# Notes on a Nanobody Against a Bacterial Repeat Domain Protein

The surface covered by this binder is a run of β-strands and the loops beside them, rich in glycine, serine, threonine and alanine, with a methionine near its middle. Few side chains there are large, and none that the starting binder touched carries a charge. The target is a repeat domain-containing protein from a Verrucomicrobiota bacterium, perhaps only one domain of it. The binder is a nanobody, numbered here sequentially along its chain. All structures and binding outcomes below were computed, not measured, and may be mistaken.

Target sequence: MSHGTGGTVTPASGWKNSGTAVSISATPTSNTSVSYSFSGWAGTGTGSYSGTNNPASVTMNGPISENAAFTQSPVQVTVQTNPANRSFTVDGTSYTATQTFSWQPGSSHTIATTSPQSGDTGVRYVWSNWSGGGAISHTVAPTTNKTYTANFTTQYYLTMSAGTGGKVTPSSGWKSSGAAVSISATPAIGYTFTGWTGSGTASYTGSTNPISIMMGGPITETAAFTH

Starting binder sequence: QVQLVETGGGSVQAGDSLTLSCAASERTFSNYLLGWYRQVPGKEREPVAALVSGEGISNYADSVEGRFTISRDNAKNTMYLRMSSLKPEDTAVYYCAAFRLGSPDSTAGYWGQGTQVTVSS

Structure prediction before any mutation:
Amino acid sequence: MSHGTGGTVTPASGWKNSGTAVSISATPTSNTSVSYSFSGWAGTGTGSYSGTNNPASVTMNGPISENAAFTQSPVQVTVQTNPANRSFTVDGTSYTATQTFSWQPGSSHTIATTSPQSGDTGVRYVWSNWSGGGAISHTVAPTTNKTYTANFTTQYYLTMSAGTGGKVTPSSGWKSSGAAVSISATPAIGYTFTGWTGSGTASYTGSTNPISIMMGGPITETAAFTH
Amino acid sequence: QVQLVETGGGSVQAGDSLTLSCAASERTFSNYLLGWYRQVPGKEREPVAALVSGEGISNYADSVEGRFTISRDNAKNTMYLRMSSLKPEDTAVYYCAAFRLGSPDSTAGYWGQGTQVTVSS
Repeated sequence: MSHGTGGTVTPASGWKNSGTAVSISATPTSNTSVSYSFSGWAGTGTGSYSGTNNPASVTMNGPISENAAFTQSPVQVTVQTNPANRSFTVDGTSYTATQTFSWQPGSSHTIATTSPQSGDTGVRYVWSNWSGGGAISHTVAPTTNKTYTANFTTQYYLTMSAGTGGKVTPSSGWKSSGAAVSISATPAIGYTFTGWTGSGTASYTGSTNPISIMMGGPITETAAFTH
Repeated sequence: QVQLVETGGGSVQAGDSLTLSCAASERTFSNYLLGWYRQVPGKEREPVAALVSGEGISNYADSVEGRFTISRDNAKNTMYLRMSSLKPEDTAVYYCAAFRLGSPDSTAGYWGQGTQVTVSS
């Protein structure tokens, strides 16, 4: 008894009484990484079996050799993004939702995304990596079940405005989610800073200057001054 | 409603370490910016550290960078602030906070009751 890659056989090789009918069976490998199916028996010797029955019967009227063959099933491949619902392509076709493909094992496919990607107003996503490595656009040829995740960093836009009588720092721009940003207002000659008015998650409204804010979303901060 | 409870505060000597814990109600943190703030009497609360849920990005105030580490344990719905090389100027009431991500019209964040950290010279 022997077998190709992708399964096991019973019984093991051994001596059997002449004239005995022996049941032979093949068990394909199936787990979370690969799946095989039984393809058939190739037998030699008087009383051997060649065919697709599983189990099969052979009659021991002389030495018999039986080989079980297995065929690998298509690999199941998942392509997705984190955060979810960013745009990506597989073989030139665009998607935003997680996709599952059945591919011939070892076949070559192109996975790609773009950076930055816009979200809602004041939100963007900057590509960091693919979970398996590789460039923003690259080919893969998996021989086992795989998941490819495009990972993005979220950024929020900070809008900084100054009322008449002064200026603010920093200038408006994109900031990483969760960044601590020190904001400062500088009155012009003859003016006094009177306060910040903020909008957005974790923004600041009050009179402390300078003040650090945490980027919890798109934020607008406006400094006011009085003469 | 997210409820936050801080533990782990106390009195220590300069150079010591402390770890603060922030336990959340049964809600997941996946849609929230999580952070630690501190408040010295007479001053506004200031951000100390932030953890962006799902991205694994940590941000720190300049005054604590290299000394403090924010982390979380999703199975326990708990966020941590590990504070090392503590200085007397780190003396404050420490608050954990959670802000819902991505909404310009978000209400004020959720805050814990605070835990006192006192660092003696």

In the starting model, Leu33 (first CDR loop) and Ala50 (second) packed against the target's Gly178 and Met214. Glu55 and Asn59 (second loop) hydrogen-bonded to Thr154 and Ser177, and Phe99 (third loop) lay on Thr201 and Ala202. Framework residues Tyr37, Glu44 and Pro47 added contacts at the edge. This design was the first reference.

1. The variant put histidine in place of Ala50 and threonine in place of Glu55, both in the second CDR loop. Ala50 packed on the target's Gly178 and Met214; Glu55 packed on Thr153 and Thr154 and hydrogen-bonded to Thr154. Were both mutations adopted, the target was predicted to be held more weakly, so the reference stood. The new side chains could not be placed reliably. Histidine was probably too bulky for a spot that alanine filled, though threonine's shorter reach may have mattered too.

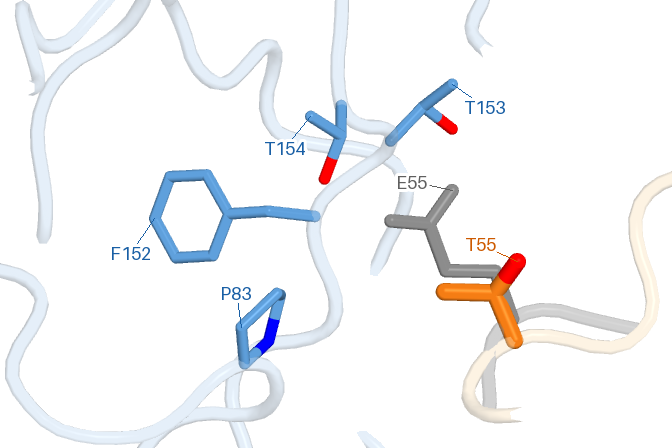
Threonine in place of Glu55, near target residues Pro83, Phe152, Thr153 and Thr154; old side chain gray, new one orange, target residues blue. Only one of the repeated predictions is pictured each time, with dashes for its possible hydrogen bonds; the text goes by what most predictions agree on, which may be fewer bonds.

2. In the third CDR loop, valine in place of Leu101 was combined with aspartate in place of Ser103. Leu101 lightly touched the target's Tyr156, Ser177 and Gly216, and Ser103 lightly touched Thr201. The pair left the binder's predicted hold on the target looser than the reference's, and it was not kept. The model gave no dependable position for either residue, so contacts offered no explanation.

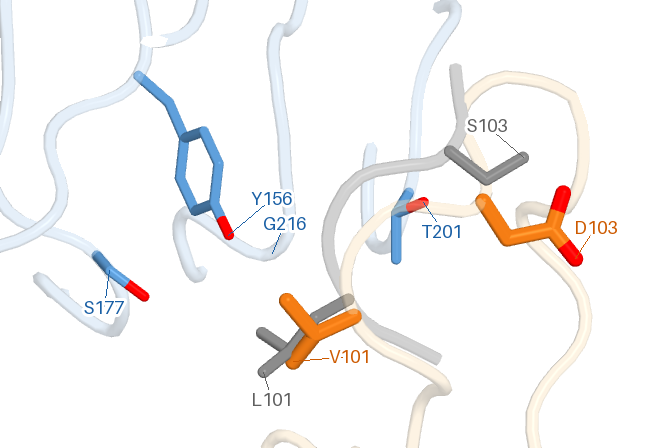
Valine in place of Leu101 and aspartate in place of Ser103, with target residues Tyr156, Ser177, Thr201 and Gly216.

3. This variant carried isoleucine in place of Glu55 and glutamate in place of Leu101. Glu55 still held Thr154, while Leu101 made only light contact. The binder was changed by both mutations, and the predicted consequence for binding was enhancement; the variant became the reference. Ile55 merely grazed Phe152, but Glu101 hydrogen-bonded to Tyr156 and Ser177, and the neighbouring backbone paired with Gly216 and Thr201. The likeliest reason was that a charged, polar side chain suited those hydroxyl groups better than leucine.

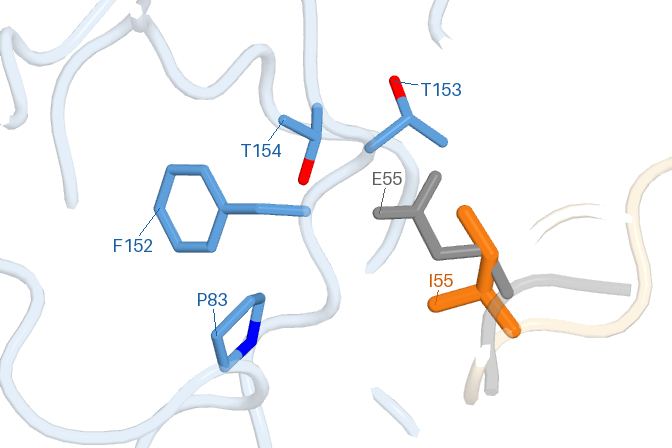
Isoleucine in place of Glu55, near target residues Pro83, Phe152, Thr153 and Thr154.

4. Next came serine in place of Gly54 (second loop) and glutamate in place of Asp105 (third loop). Gly54 brushed the target's Asn82; Asp105 brushed Gly200 and Thr201. What happened to binding, by prediction, was that it went down sharply, and the reference stayed. Ser54 gained nothing, Glu105 had no lasting contact, and Glu44 lost its hydrogen bond to Tyr204. The two mutations could not be separated.

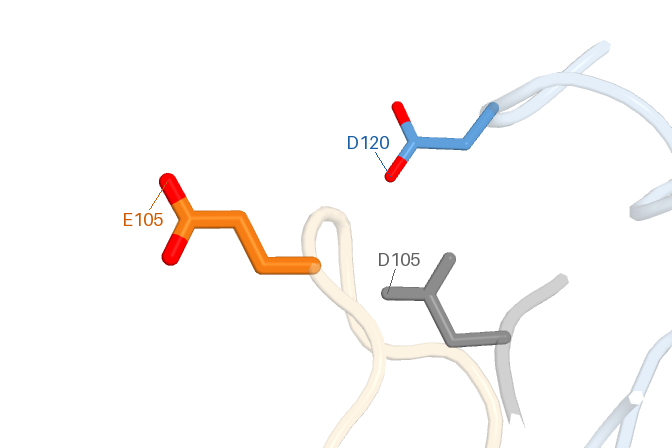
Glutamate in place of Asp105, with target residue Asp120.

5. Phenylalanine in place of Leu33 was paired with lysine in place of Gly54. Leu33 packed on Gly178 and Met214, and Gly54 sat lightly by Asn82. Should both be adopted, the target was expected to be held far more weakly; neither was kept. Neither new side chain had a trustworthy position. Both were much larger than what they replaced, so crowding was a plausible cause.

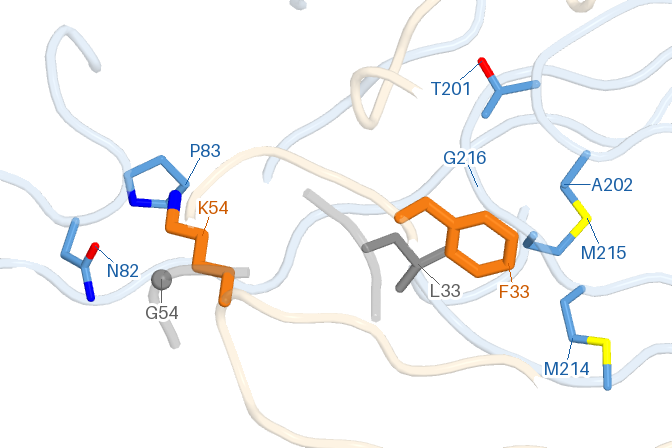
Phenylalanine in place of Leu33 and lysine in place of Gly54, with target residues including Asn82, Pro83, Ala202 and Met214.

6. Three mutations came together: aspartate in place of Ile55, serine in place of Pro104 and asparagine in place of Ala108. Ile55 and Pro104 touched the target only lightly, and Ala108 not lastingly. They left the binder's modelled hold on the target tighter than before, and the variant became the reference. The whole binder shifted. Ser104 now packed on Asp120, yet Asn59 lost its hydrogen bond to Ser177. With contacts both gained and lost, the improvement had no clear source.

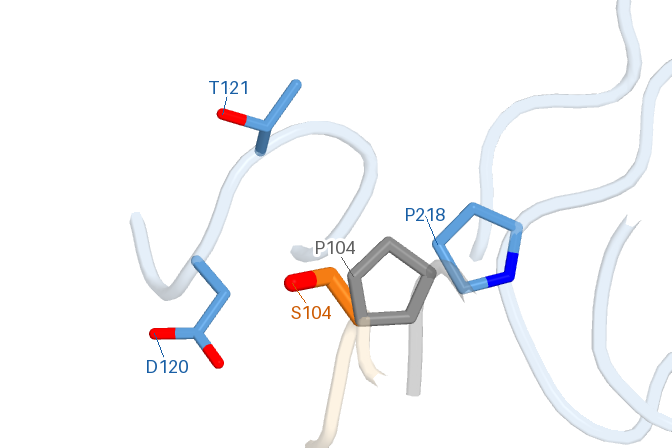
Serine in place of Pro104, with target residues Asp120, Thr121 and Pro218.

7. In the third loop, glutamate again replaced Asp105, this time alongside asparagine in place of Thr107. Asp105 hydrogen-bonded through its backbone to the target's Thr201, which Thr107 lightly touched. The binder was changed by both mutations, with enhancement predicted for binding, and the reference moved on to this variant. Asn107 packed on Thr201 and paired by backbone with Ala202, while Asn59 regained its bond to Ser177. The larger polar asparagine probably helped, though Glu105 made only light contact and could not be ruled in or out.

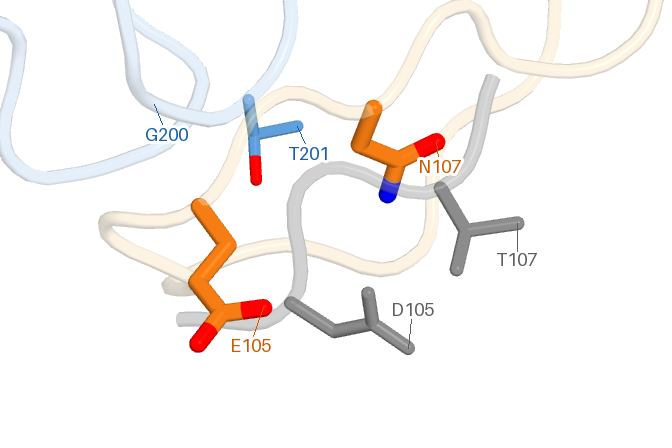
Asparagine in place of Thr107 and glutamate in place of Asp105, with target residues Gly200 and Thr201.

8. Phenylalanine in place of Leu33 returned, now with aspartate in place of Ser103. Leu33 packed on Met214; Ser103 held Thr201 through backbone hydrogen bonds. What happened to predicted binding was a steep fall, and the reference was retained. Phe33 reached more of the target, including Thr201, Ala202 and Met215, and Asp103 kept the backbone bonds. However, Ser106 lost its bond to Gly198 and Asn107 its packing on Thr201. The larger ring may have disturbed the third loop.

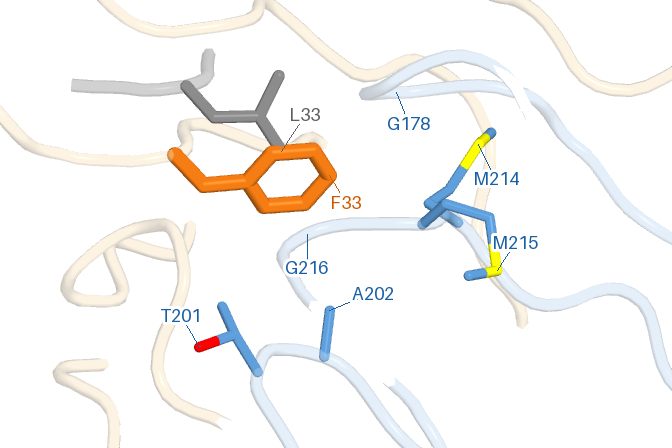
Phenylalanine in place of Leu33, with target residues including Gly178, Thr201, Ala202 and Met214.

9. Threonine in place of Ser103 was tried with isoleucine in place of Ser104. Both serines paired by backbone with the target, at Thr201 and Gly200, and Ser104 also packed on Pro218. Were the two adopted, the target was predicted to be held more weakly, and they were dropped. Thr103 even added a side-chain hydrogen bond to Thr201, but Ile104 lost Pro218. That loss may have outweighed the gain.

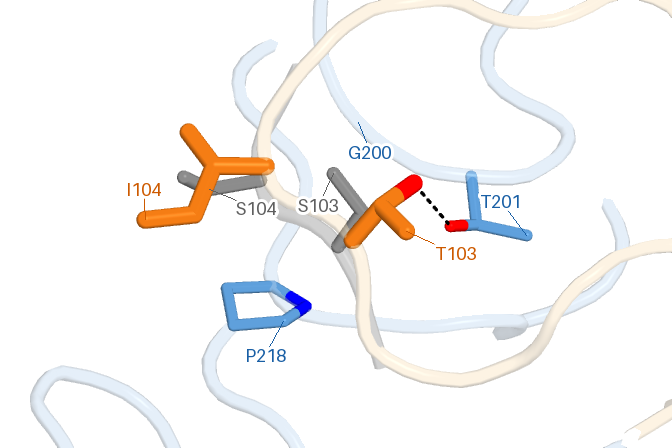
Threonine in place of Ser103 and isoleucine in place of Ser104, with target residues Gly200, Thr201 and Pro218.

10. Here threonine stood in place of Phe99 and tyrosine in place of Gly102. Phe99 packed on Thr201 and Ala202; Gly102 paired by backbone with Gly216. Together they left the binder's predicted hold on the target much looser, and the reference was unchanged. The new residues could not be placed with confidence. Losing an aromatic ring and adding one where glycine had been were both plausible causes.

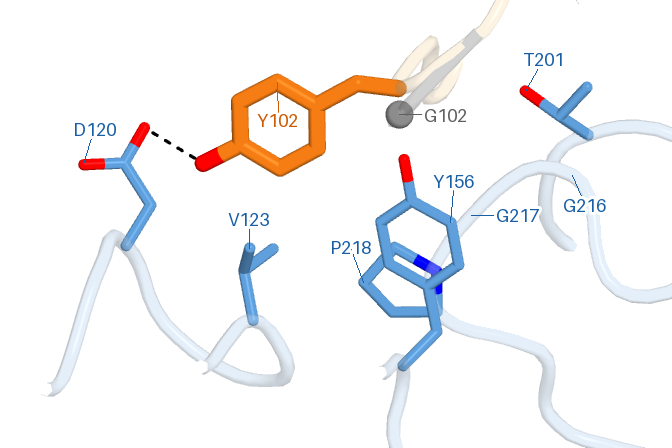
Tyrosine in place of Gly102, with target residues including Val123, Tyr156, Gly216 and Pro218.

11. Leucine in place of Phe99 came with asparagine in place of Ser103 and alanine in place of Ser104. The old residues covered Thr201, Ala202, Gly200 and Pro218. The binder was changed by all three, and impairment of binding was predicted; none was kept. Asn103 and Ala104 preserved their predecessors' contacts, but Leu99 reached only Ala202, and Ser106 lost Gly198. Leucine's lack of an aromatic ring may have counted against it.

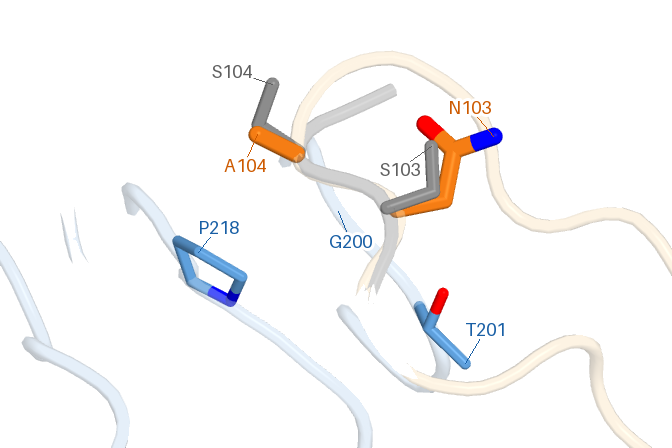
Asparagine in place of Ser103 and alanine in place of Ser104, with target residues Gly200, Thr201 and Pro218.

12. Phenylalanine in place of Gly102 was joined by proline in place of Ser104. Both old residues paired by backbone with the target, at Gly216 and Gly200. What happened to binding in the prediction was that it dropped steeply, and the reference held. Phe102 packed on Val123 and Tyr156, but both backbone pairings vanished. Proline, lacking a backbone NH, was poorly suited to such pairing, and the bulk at 102 may have added to the damage.

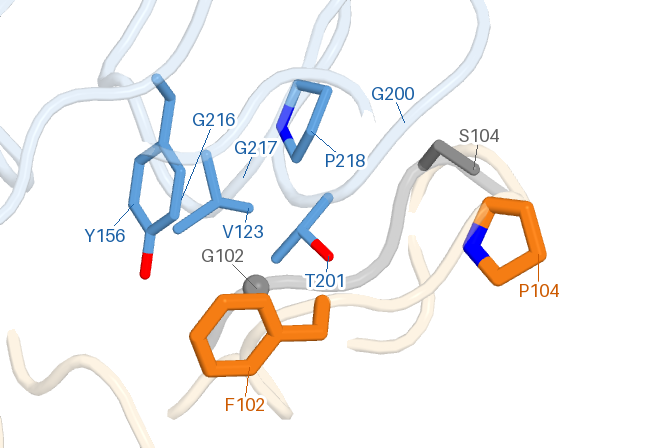
Phenylalanine in place of Gly102 and proline in place of Ser104, with target residues including Val123, Tyr156, Gly200 and Gly216.

13. Alanine in place of Gly35, in the first loop, accompanied serine in place of Phe99. Gly35 lay lightly against Met214, and Phe99 covered Thr201 and Ala202. Should both be adopted, the target was expected to be held far more weakly, so they were discarded. No reliable placement emerged for either. Serine was too small to replace the phenylalanine surface, a likely though unisolated cause.

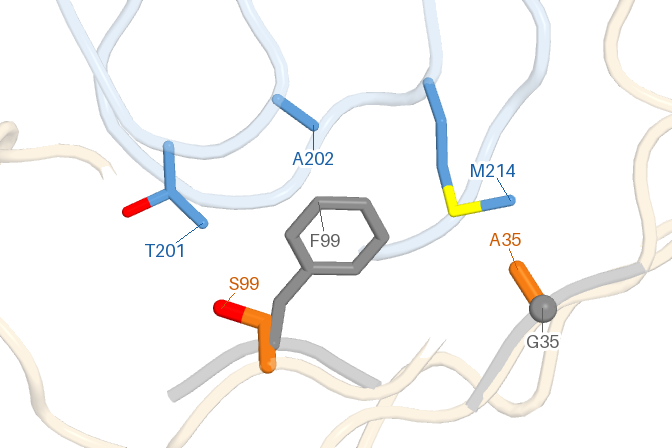
Serine in place of Phe99 and alanine in place of Gly35, with target residues Thr201, Ala202 and Met214.

14. Leucine in place of Ile57 (second loop) was combined with glutamate in place of Phe99. Ile57 lightly touched Thr153; Phe99 packed on Thr201 and Ala202. The pair left the binder's modelled hold on the target much looser, and the reference remained. Leu57 behaved like isoleucine, whereas Glu99 lost Ala202, and contacts at Ser104, Ser106 and Asn107 disappeared. A charge was probably a poor substitute for an aromatic ring beside alanine.

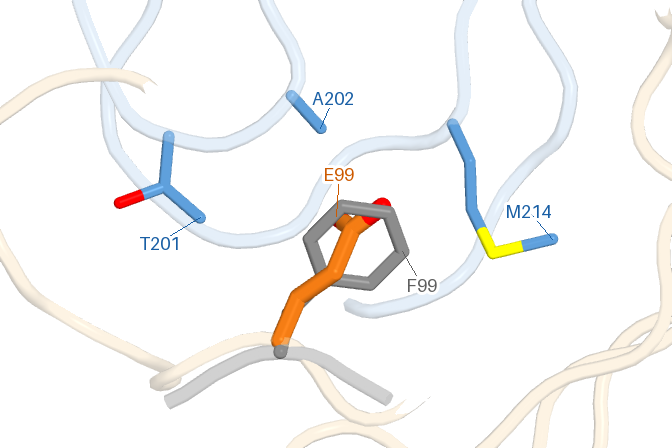
Glutamate in place of Phe99, with target residues Thr201, Ala202 and Met214.

15. Leucine replaced both Glu101 and Ser103. Glu101 hydrogen-bonded to Tyr156 and Ser177, and Ser103 held Thr201 by backbone. The binder was changed by both mutations, and severe impairment of binding was predicted; the reference stayed. Leu101 barely met its old partners, Leu103 only skimmed Pro218, and backbone pairing with Gly200 and Gly216 was lost. Leucine could not replace glutamate's hydrogen bonds, which probably contributed.

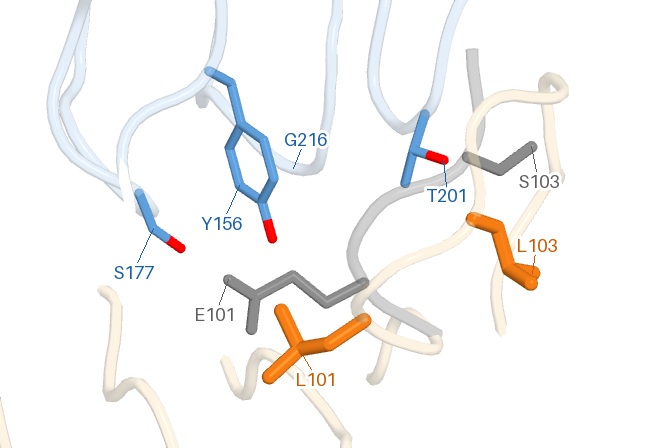
Leucine in place of Ser103 and of Glu101, with target residues Tyr156, Ser177, Thr201 and Gly216.

16. In the second loop, serine replaced both Val52 and Gly54. Val52 packed on Ser177, while Gly54 had no lasting contact. What happened to predicted binding was that it went up, and this variant became the reference. Ser52 hydrogen-bonded to Ser177 and Ser54 to Thr154, while Asp55 gained a backbone bond to Asn82. Small hydroxyl side chains probably suited this polar patch.

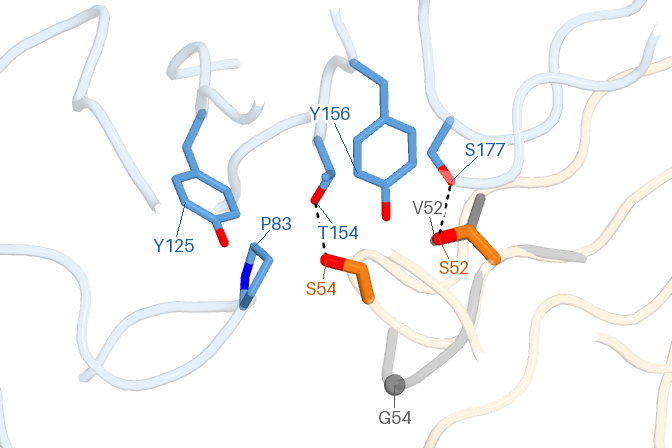
Serine in place of Gly54 and of Val52, with target residues including Pro83, Thr154, Tyr156 and Ser177.

17. Leucine in place of Asp55 was tested with aspartate in place of Asn59. Asp55 packed on Pro83, Thr153 and Thr154 and hydrogen-bonded to Asn82 and Thr154; Asn59 bonded to Ser177. Were both adopted, the target was predicted to be held more weakly, and the reference was kept. Leu55 packed on Asn151, Phe152 and Thr153, and Asp59 bonded to Ala180 instead, but Ser52 and Ser54 lost their hydrogen bonds. Leucine's inability to hydrogen-bond through its side chain was a likely factor.

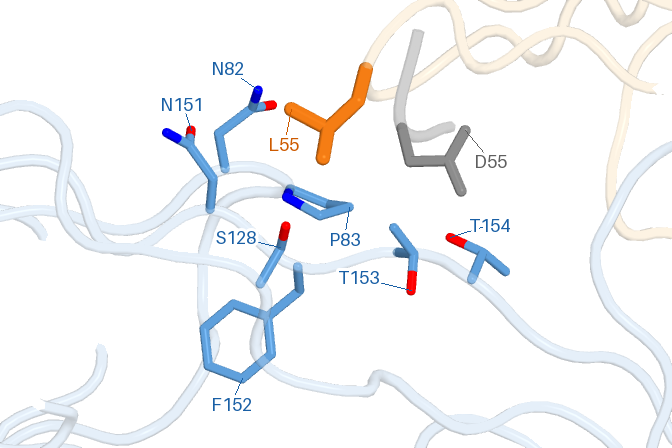
Leucine in place of Asp55, with target residues including Asn82, Pro83, Phe152 and Thr154.

The best design overall was therefore the variant with Ser52 and Ser54, which also carried Asp55, Glu101, Ser104, Glu105, Asn107 and Asn108. It was predicted to bind far better than the starting binder.

Best binder sequence: QVQLVETGGGSVQAGDSLTLSCAASERTFSNYLLGWYRQVPGKEREPVAALSSSDGISNYADSVEGRFTISRDNAKNTMYLRMSSLKPEDTAVYYCAAFREGSSESNNGYWGQGTQVTVSS

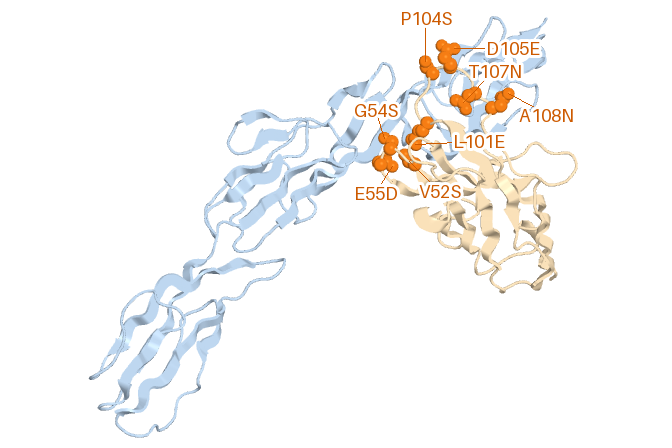
The whole complex, target pale blue and binder pale orange, with side chains that differ from the start shown as orange spheres.

What did this target want from a binder? The predictions favored an aromatic ring at position 99, against Thr201 and Ala202: threonine, leucine, serine and glutamate all appeared in weaker variants. They favored glutamate at 101, facing Tyr156 and Ser177, and glycine at 102, where both aromatic replacements accompanied large losses. Leucine at 33 was preferable to phenylalanine, even when the larger ring touched more of the target.

In the second loop, they favored small hydroxyl side chains at 52 and 54 and an acidic residue at 55, near Thr154. These preferences were less certain: Ser54 had failed earlier beside Glu105, and Ile55 had once entered with a gain, alongside Glu101. In the third loop, serine at 103 and 104 and asparagine at 107 kept the backbone close to Gly200, Thr201 and Ala202.

The things to avoid were bulk at 33 and 102, loss of the ring at 99, and greasy side chains at 101. Since every variant combined mutations, each lesson is a lead to test singly, not a settled rule.